The binder covers a surface of the Clostridiaceae PTS mannose transporter subunit IIAB where helices and loops present nonpolar and aromatic side chains among charged ones. Structures and outcomes alike are computed, so every verdict on binding is a prediction.

Target: MEIFTRDLVVISLKASTKEDAISYLSDLLYEKKRITSSDIFFEEVMQRESEYTTGFGEGFAIPHGKTDTVIHPSLIAAKCISPIEWDAMDGNPVSFIFLIAVPDEAEGTTHLKMLSVLAENLMGDEVKEKLKSTDKEEELFNYIKGLIGGKAL

Starting minibinder, 91 residues: QLVMFLEKDIPNDGKIKKIAVMIVPEGDDIHVEVFAQEGAKFKSVEFIPPLLPFMKSLVDRTFKVKSNYGEKLEVKFEEKDGNLVITVREL

The two are predicted to dock like this:
């Protein structure tokens, strides 16, 4: 099963808090049979968030969780309808979320490669602007797939 | 399972360039990567995040890494006043 599929793109995430956003995306992973428990995955992501923000900066966050309830490694890309406070490193609210789900036994090299590709691309101003301005699900999916598919395998 | 991502603006030839450090636990080990915006040049850059429990094994360690552009770098970790001091310098 591929890490990133079109049904893991959320173009209009309605959430008012970090907790609501992560809860919604955890439920999505459960509905898509990517995880066996939404509640356990949610708690793992929130535990990670409580230690230090995953607010990347400039409106982006990369929440993530590693737990044995994850069946398939998964990436969600979600655009928020309204900015969400995330205690991000630059103090800006978040409007774009990359949520990463990882199984406990997963080989670190695969997940590290995807995290590295995302981090490298998010250093680019052109990439950030394209992600923020793309409002169609198919276009957003294809763009992100192009960013990670050539390097994150 | 914890990722710390640290980003900093650095002055570079009259413009602002970005440099970032990513710290990722991987099994019983810790993976350290450095990313720089294209064309960034620096002698040394310092990051001072809070010292989190999973990072305690990094204290007093030095890593030789390559950036996303293949630059050879040294990343040094020190503890000071409850913070992790991360020094990235070009070799």
């Amino acid at each position: 099963m591929e890490i990133f599929t079109r049904d893991l793109v959320v173009i209009s995430l309605k959430a008012s808090t970090k907790e609501d956003a992560i809860s919604y995306l955890s439920d999505l992973l459960y509905e898509k049979k990517r995880i066996t428990s939404s509640d356990i995955f949610f708690e793992e992501v929130m535990q990670r968030e409580s230690e230090y923000t995953t607010g990347f900066g400039e409106g982006f966050a990369i929440p993530h969780g590693k737990t044995d309830t994850v069946i398939h490694p998964s990436l969600i890309a979600a655009k928020c309808i309204s900015p969400i406070e995330w205690d991000a490193m630059d103090g800006n609210p978040v409007s774009f979320i990359f949520l990463i789900a990882v199984p406990d036994e997963a080989e670190g090299t695969t997940h590290l490669k995807m995290l590295s590709v995302l981090a490298e691309n998010l250093m680019g101003d052109e990439v950030k602007e394209k992600l923020k301005s793309t409002d169609k699900e198919e276009e957003l999916f294809n763009y992100i797939k192009g960013l990670i598919g050539g390097k994150a395998l | 399972q914890l990722v710390m991502f640290l980003e900093k603006d650095i002055p570079n030839d009259g413009k602002i360039k970005k440099i970032a450090v990513m710290i990722v636990p991987e099994g019983d080990d810790i993976h350290v990567e450095v990313f720089a915006q294209e064309g960034a040049k620096f002698k040394s850059v310092e990051f001072i995040p809070p010292l989190l429990p999973f990072m305690k094994s990094l204290v007093d360690r030095t890593f030789k890494v390559k950036s996303n552009y293949g630059e050879k770098l040294e990343v040094k970790f020190e503890e000071k006043d409850g913070n992790l001091v991360i020094t990235v310098r070009e070799l």

The binder's N-terminus and first strand lie along target R48, Y52 and F56, while its next two strands cover the target helix carrying L112, S116 and M123. Every change is to the binder and is made on the template, the best design so far.

## Positions 7 and 47

Q: What do E7I and F47I, in the first and fourth strands, do?

A: The mutant is predicted to bind better. Binder E7 sits near the like charge of target E58, whereas isoleucine packs against target F56, plausibly trading repulsion for nonpolar contact. Binder Q37 also gains a hydrogen bond to target D125. Position 47 makes no lasting target contact either way, but neither change is tested alone. Both enter the template.

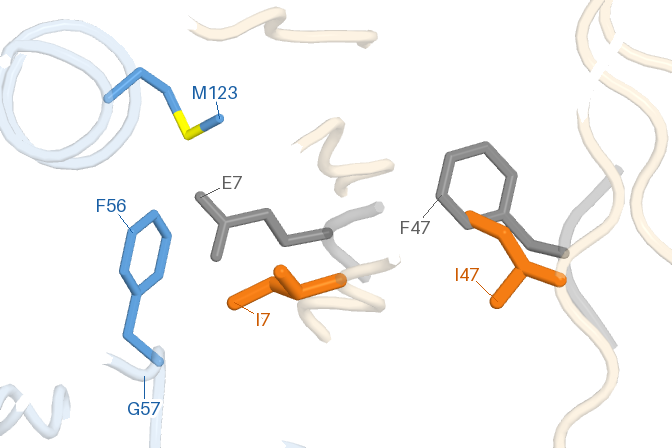
E7I and F47I with target F56, G57 and M123; old side chains are gray, new ones orange and target residues blue. Here and below, any dashes link polar atoms that lie close in one sampled model; the text goes by what most predictions agree on, which may be fewer bonds.

## Positions 4 and 31

Q: How do the strand changes M4E and H31F fare?

A: Computed binding goes down. Glutamate keeps methionine's contact with target Y52 and adds a salt bridge to target R48, but phenylalanine loses histidine's packing on target L112. The new charge pair apparently cannot offset the costs, whichever change causes them.

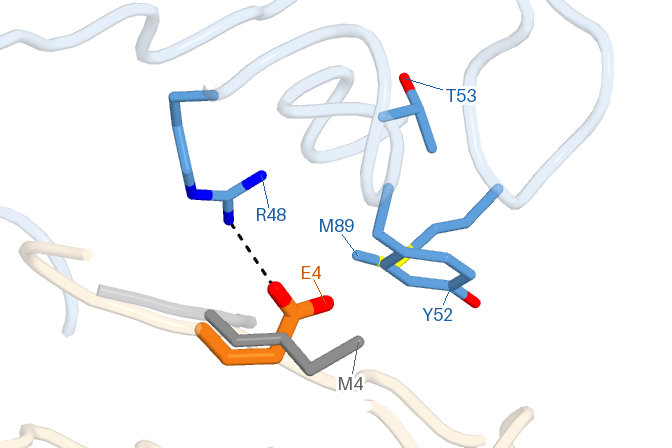
M4E with target R48, Y52, T53 and M89.

## Positions 22 and 50

Q: What about M22H in the second strand, with P50L in a loop?

A: This mutant ranks far lower, with no reliable placement on the target. Binder M22 rests on target L112, L115 and S116, while binder P50 only grazes target Y52. Putting polar histidine on a largely nonpolar patch is the likelier cause.

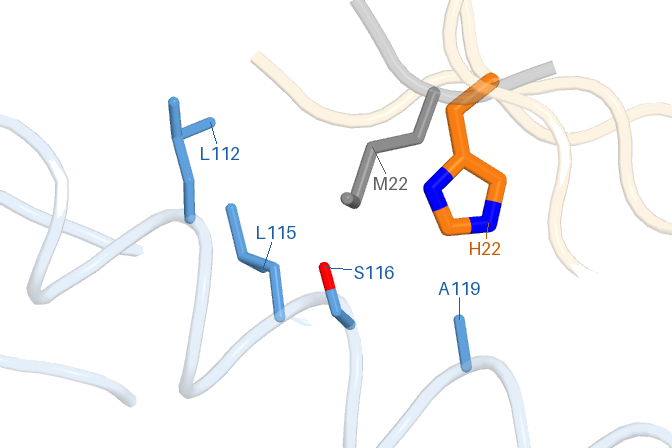
M22H with target L112, L115, S116 and A119.

## Positions 35 and 37

Q: What follows from F35K in the third strand and Q37L just beyond it?

A: The pair is computed to be unfavorable. Binder F35 spreads across target S116, A119, E120 and M123; lysine retains only S116, to which it hydrogen-bonds. Leucine gives up glutamine's bond to target D125 and merely brushes target M123 and G124. Lost aromatic coverage may explain much of the decline.

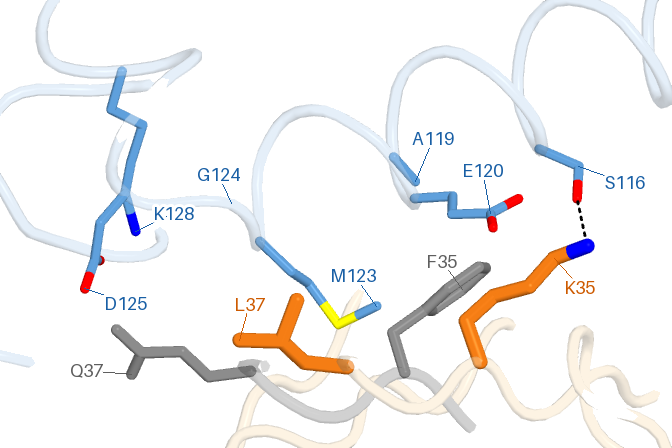
F35K and Q37L with target S116, A119, E120, M123 and D125.

## Positions 22 and 35

Q: How does M22N combine with F35W?

A: The mutant badly underperforms in silico, and its position on the target is uncertain. Both original side chains press on the helix around target S116. Asparagine may be too short and polar to replace methionine, tryptophan may be too bulky, or both.

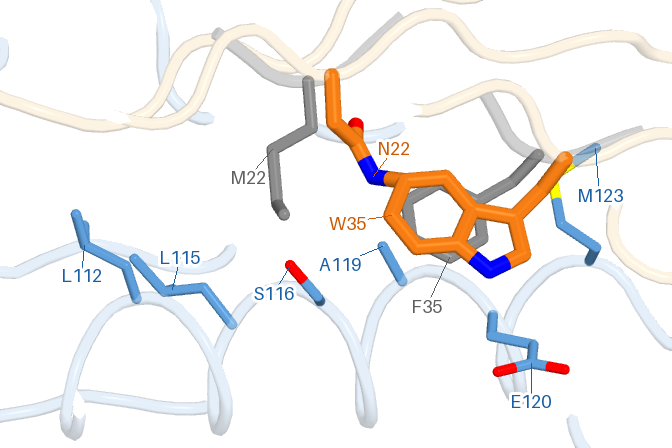
M22N and F35W with target L112, L115, S116, A119, E120 and M123.

## Positions 6 and 19

Q: What happens with L6K and I19N, in the first two strands?

A: Predicted binding falls sharply, leaving no trustworthy arrangement of the complex. Binder L6 packs against target Y52, and lysine brings a charge to that contact. Binder I19 hardly reaches target M123, so asparagine might instead unsettle the binder's own fold.

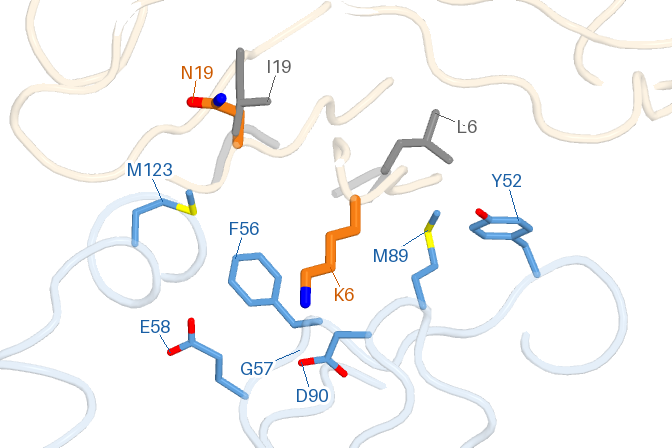
L6K and I19N, laid onto the template's pose, with target Y52, F56, M89 and M123.

## Positions 5 and 52

Q: What comes of F5L in the first strand and L52F in a loop?

A: They are predicted to bind worse together. Binder F5 touches target F56, I62 and A119, and the smaller leucine no longer reaches I62. Binder position 52 stays against target Y52, while binder F35 loses target M123.

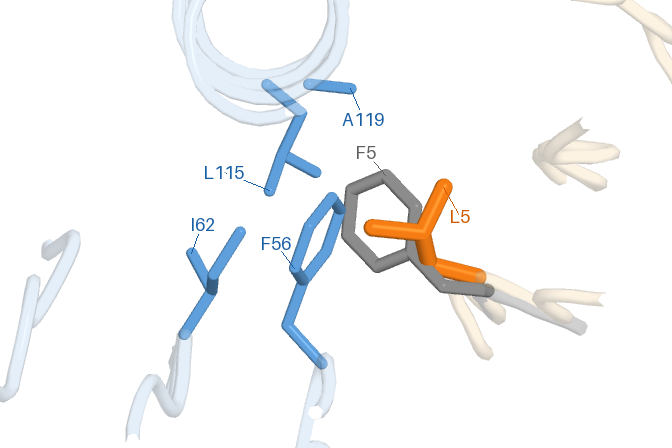
F5L with target F56, I62, L115 and A119.

## Positions 5 and 52 again

Q: And with F5Y and L52V?

A: Computed binding is about level with the template. Tyrosine keeps target F56 and I62, though not A119, and valine still meets target Y52. Binder F35 again loses target M123, so that loss alone does not explain the previous result. A ring that reaches I62 may matter, although position 52 differs too. The template stays.

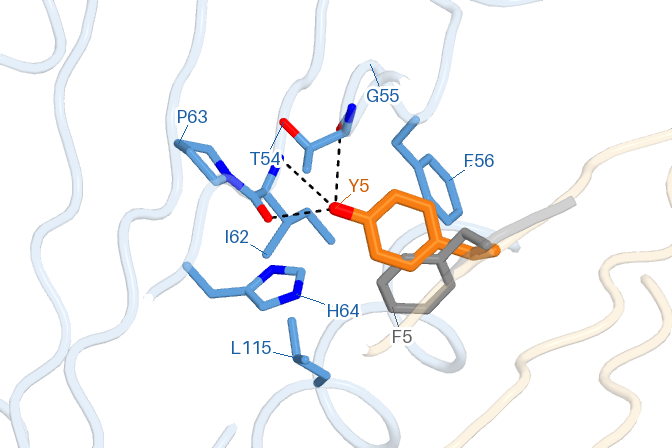
F5Y with target T54, F56, I62, H64 and L115.

## Position 37

Q: What does the loop change Q37E do alone?

A: The predicted ranking hardly moves. The hydrogen bond to target D125 becomes a meeting of like charges, but glutamate packs on target M123 and forms a salt bridge with target K128. These effects may cancel.

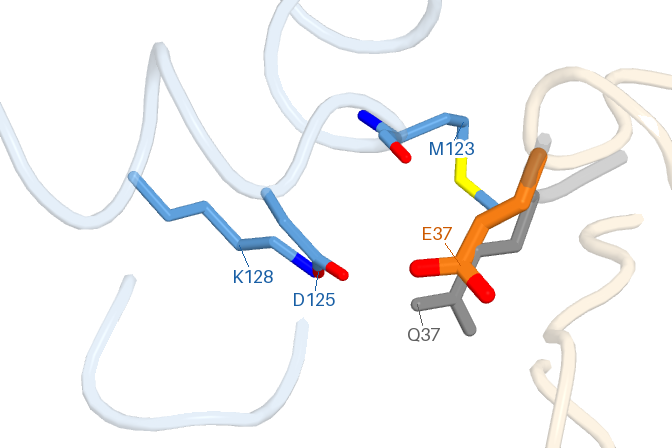
Q37E with target M123, D125 and K128.

## Position 37 again

Q: What about the opposite charge, Q37R?

A: In silico, this too is roughly a tie. Arginine packs on target M123 and turns the hydrogen bond with target D125 into a salt bridge. With both charges available on the target, this site seems tolerant, which points toward F35K in the earlier F35K and Q37L mutant. The template keeps glutamine.

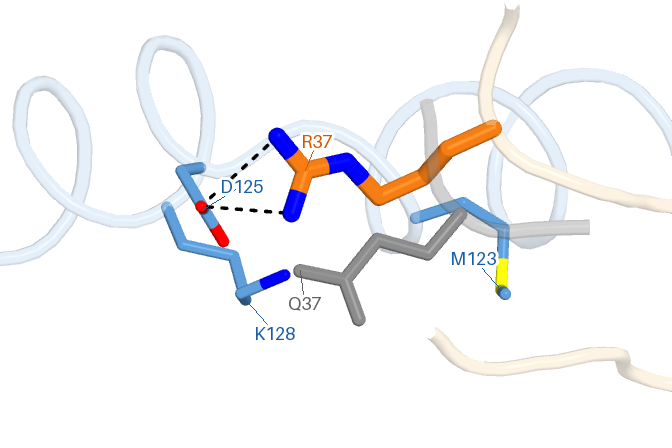
Q37R with target M123, D125 and K128.

## Positions 20 and 54

Q: How do A20Y in the second strand and F54N in the first helix fare?

A: The mutant outperforms the template in silico. Alanine touches only target M123, whereas tyrosine spans M123 and target F56, which binder I7 now leaves. Asparagine hydrogen-bonds to the backbone of target E51, where phenylalanine had no steady target contact. Either change could be responsible, and both are carried forward.

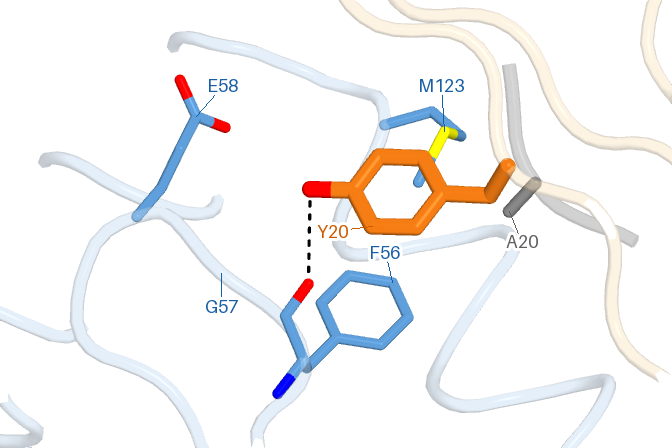
A20Y with target F56, G57, E58 and M123.

## Position 20

Q: What is the effect of Y20M?

A: Predicted binding is essentially unchanged. Methionine keeps tyrosine's contacts with target F56 and M123 and adds target A119, suggesting that this site needs no aromatic ring. The template retains tyrosine.

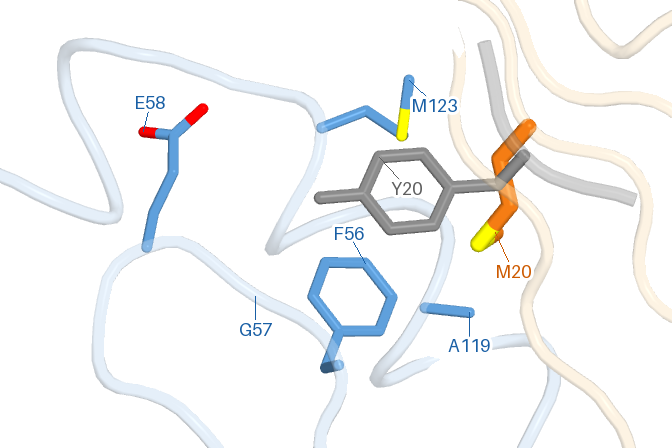
Y20M with target F56, G57, E58, A119 and M123.

## Positions 2 and 18

Q: What do L2M near the N-terminus and K18E in the second strand do?

A: They are computed to be strongly unfavorable, and no convincing docked structure emerges. Binder L2 packs on target E51 and hydrogen-bonds to it through the backbone, as methionine could in principle. Binder K18 lies against target E58, so repulsion from the charge reversal is the likelier explanation.

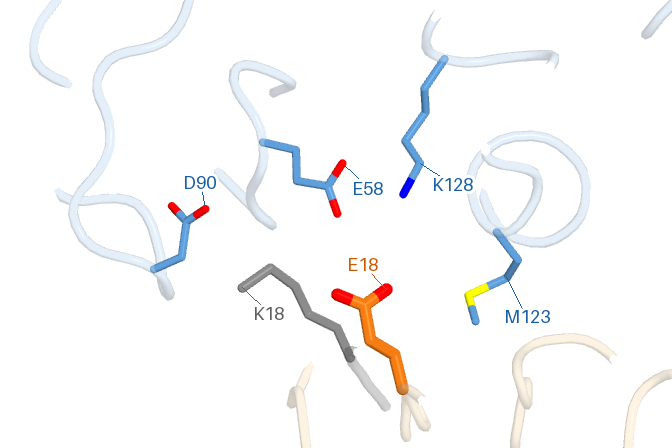
K18E with target E58, D90, M123 and K128.

## Position 1

Q: How does Q1M, at the very N-terminus, fare?

A: Computed binding goes up by a large margin. Glutamine makes a backbone hydrogen bond with target E51; methionine instead packs on target G108 and H111, with a backbone hydrogen bond to H111. Binder L2 gains target R48, and binder V3 moves from target H64 onto L112 and L115. This single change appears to reseat the terminus against a more nonpolar surface, and it joins the template.

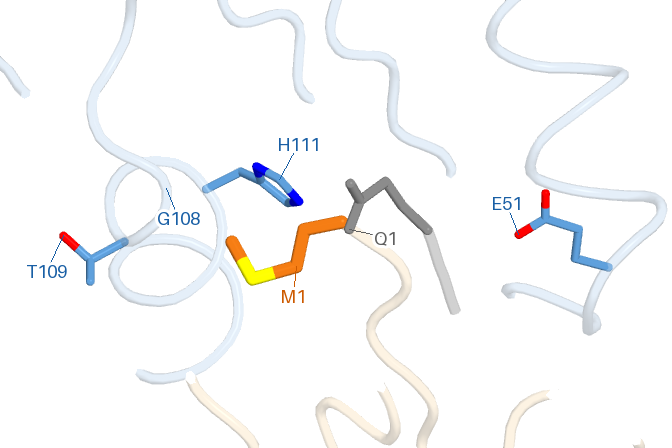
Q1M with target E51, G108, T109 and H111.

## Positions 9 and 52

Q: What results from D9K in the first strand and L52K in a loop?

A: The mutant is predicted to bind far worse. Position 9 has no stable target contact before or after, but lysine at binder position 52 loses leucine's packing on target Y52. Binder M1 also leaves target H111, and binder V3 leaves target L112. Losing a nonpolar contact may dislodge the terminus, though D9K could contribute.

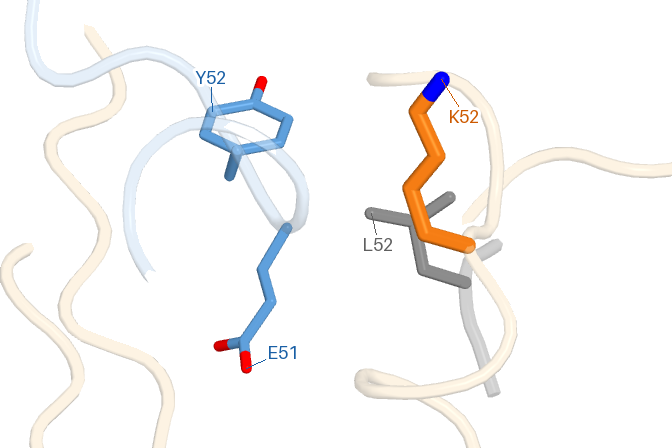
L52K with target E51 and Y52.

## What the target wants

The best design carries Q1M, E7I, A20Y, F47I and F54N. It ranks far higher than the start, with a confidently predicted interface.

Final sequence: MLVMFLIKDIPNDGKIKKIYVMIVPEGDDIHVEVFAQEGAKFKSVEIIPPLLPNMKSLVDRTFKVKSNYGEKLEVKFEEKDGNLVITVREL

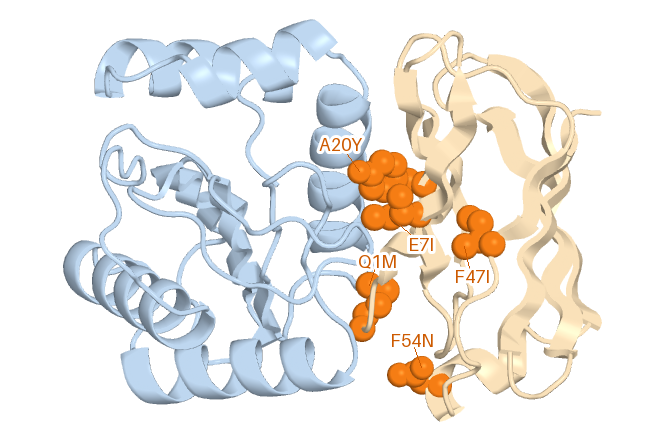
The final complex, with the target pale blue, the binder pale orange and side chains that differ from the start as orange spheres.

The predictions favor nonpolar coverage of the target's helix and aromatic loop. The clearest case is methionine at binder position 1, against target H111. Evidence from paired changes supports methionine at binder 22 on target L112, phenylalanine at 35 across target S116 to M123, an aromatic ring at 5 and tyrosine or methionine at 20 on target F56, and nonpolar side chains at 4, 6 and 52 around target Y52. They also favor isoleucine at binder 7 and keeping K18 and H31, while 37 accepts glutamine or either charge.

The predictions argue against acidic residues near target E58, polar or charged replacements at binder 6, 22, 35 and 52, and counting on a new salt bridge or hydrogen bond to repay lost packing.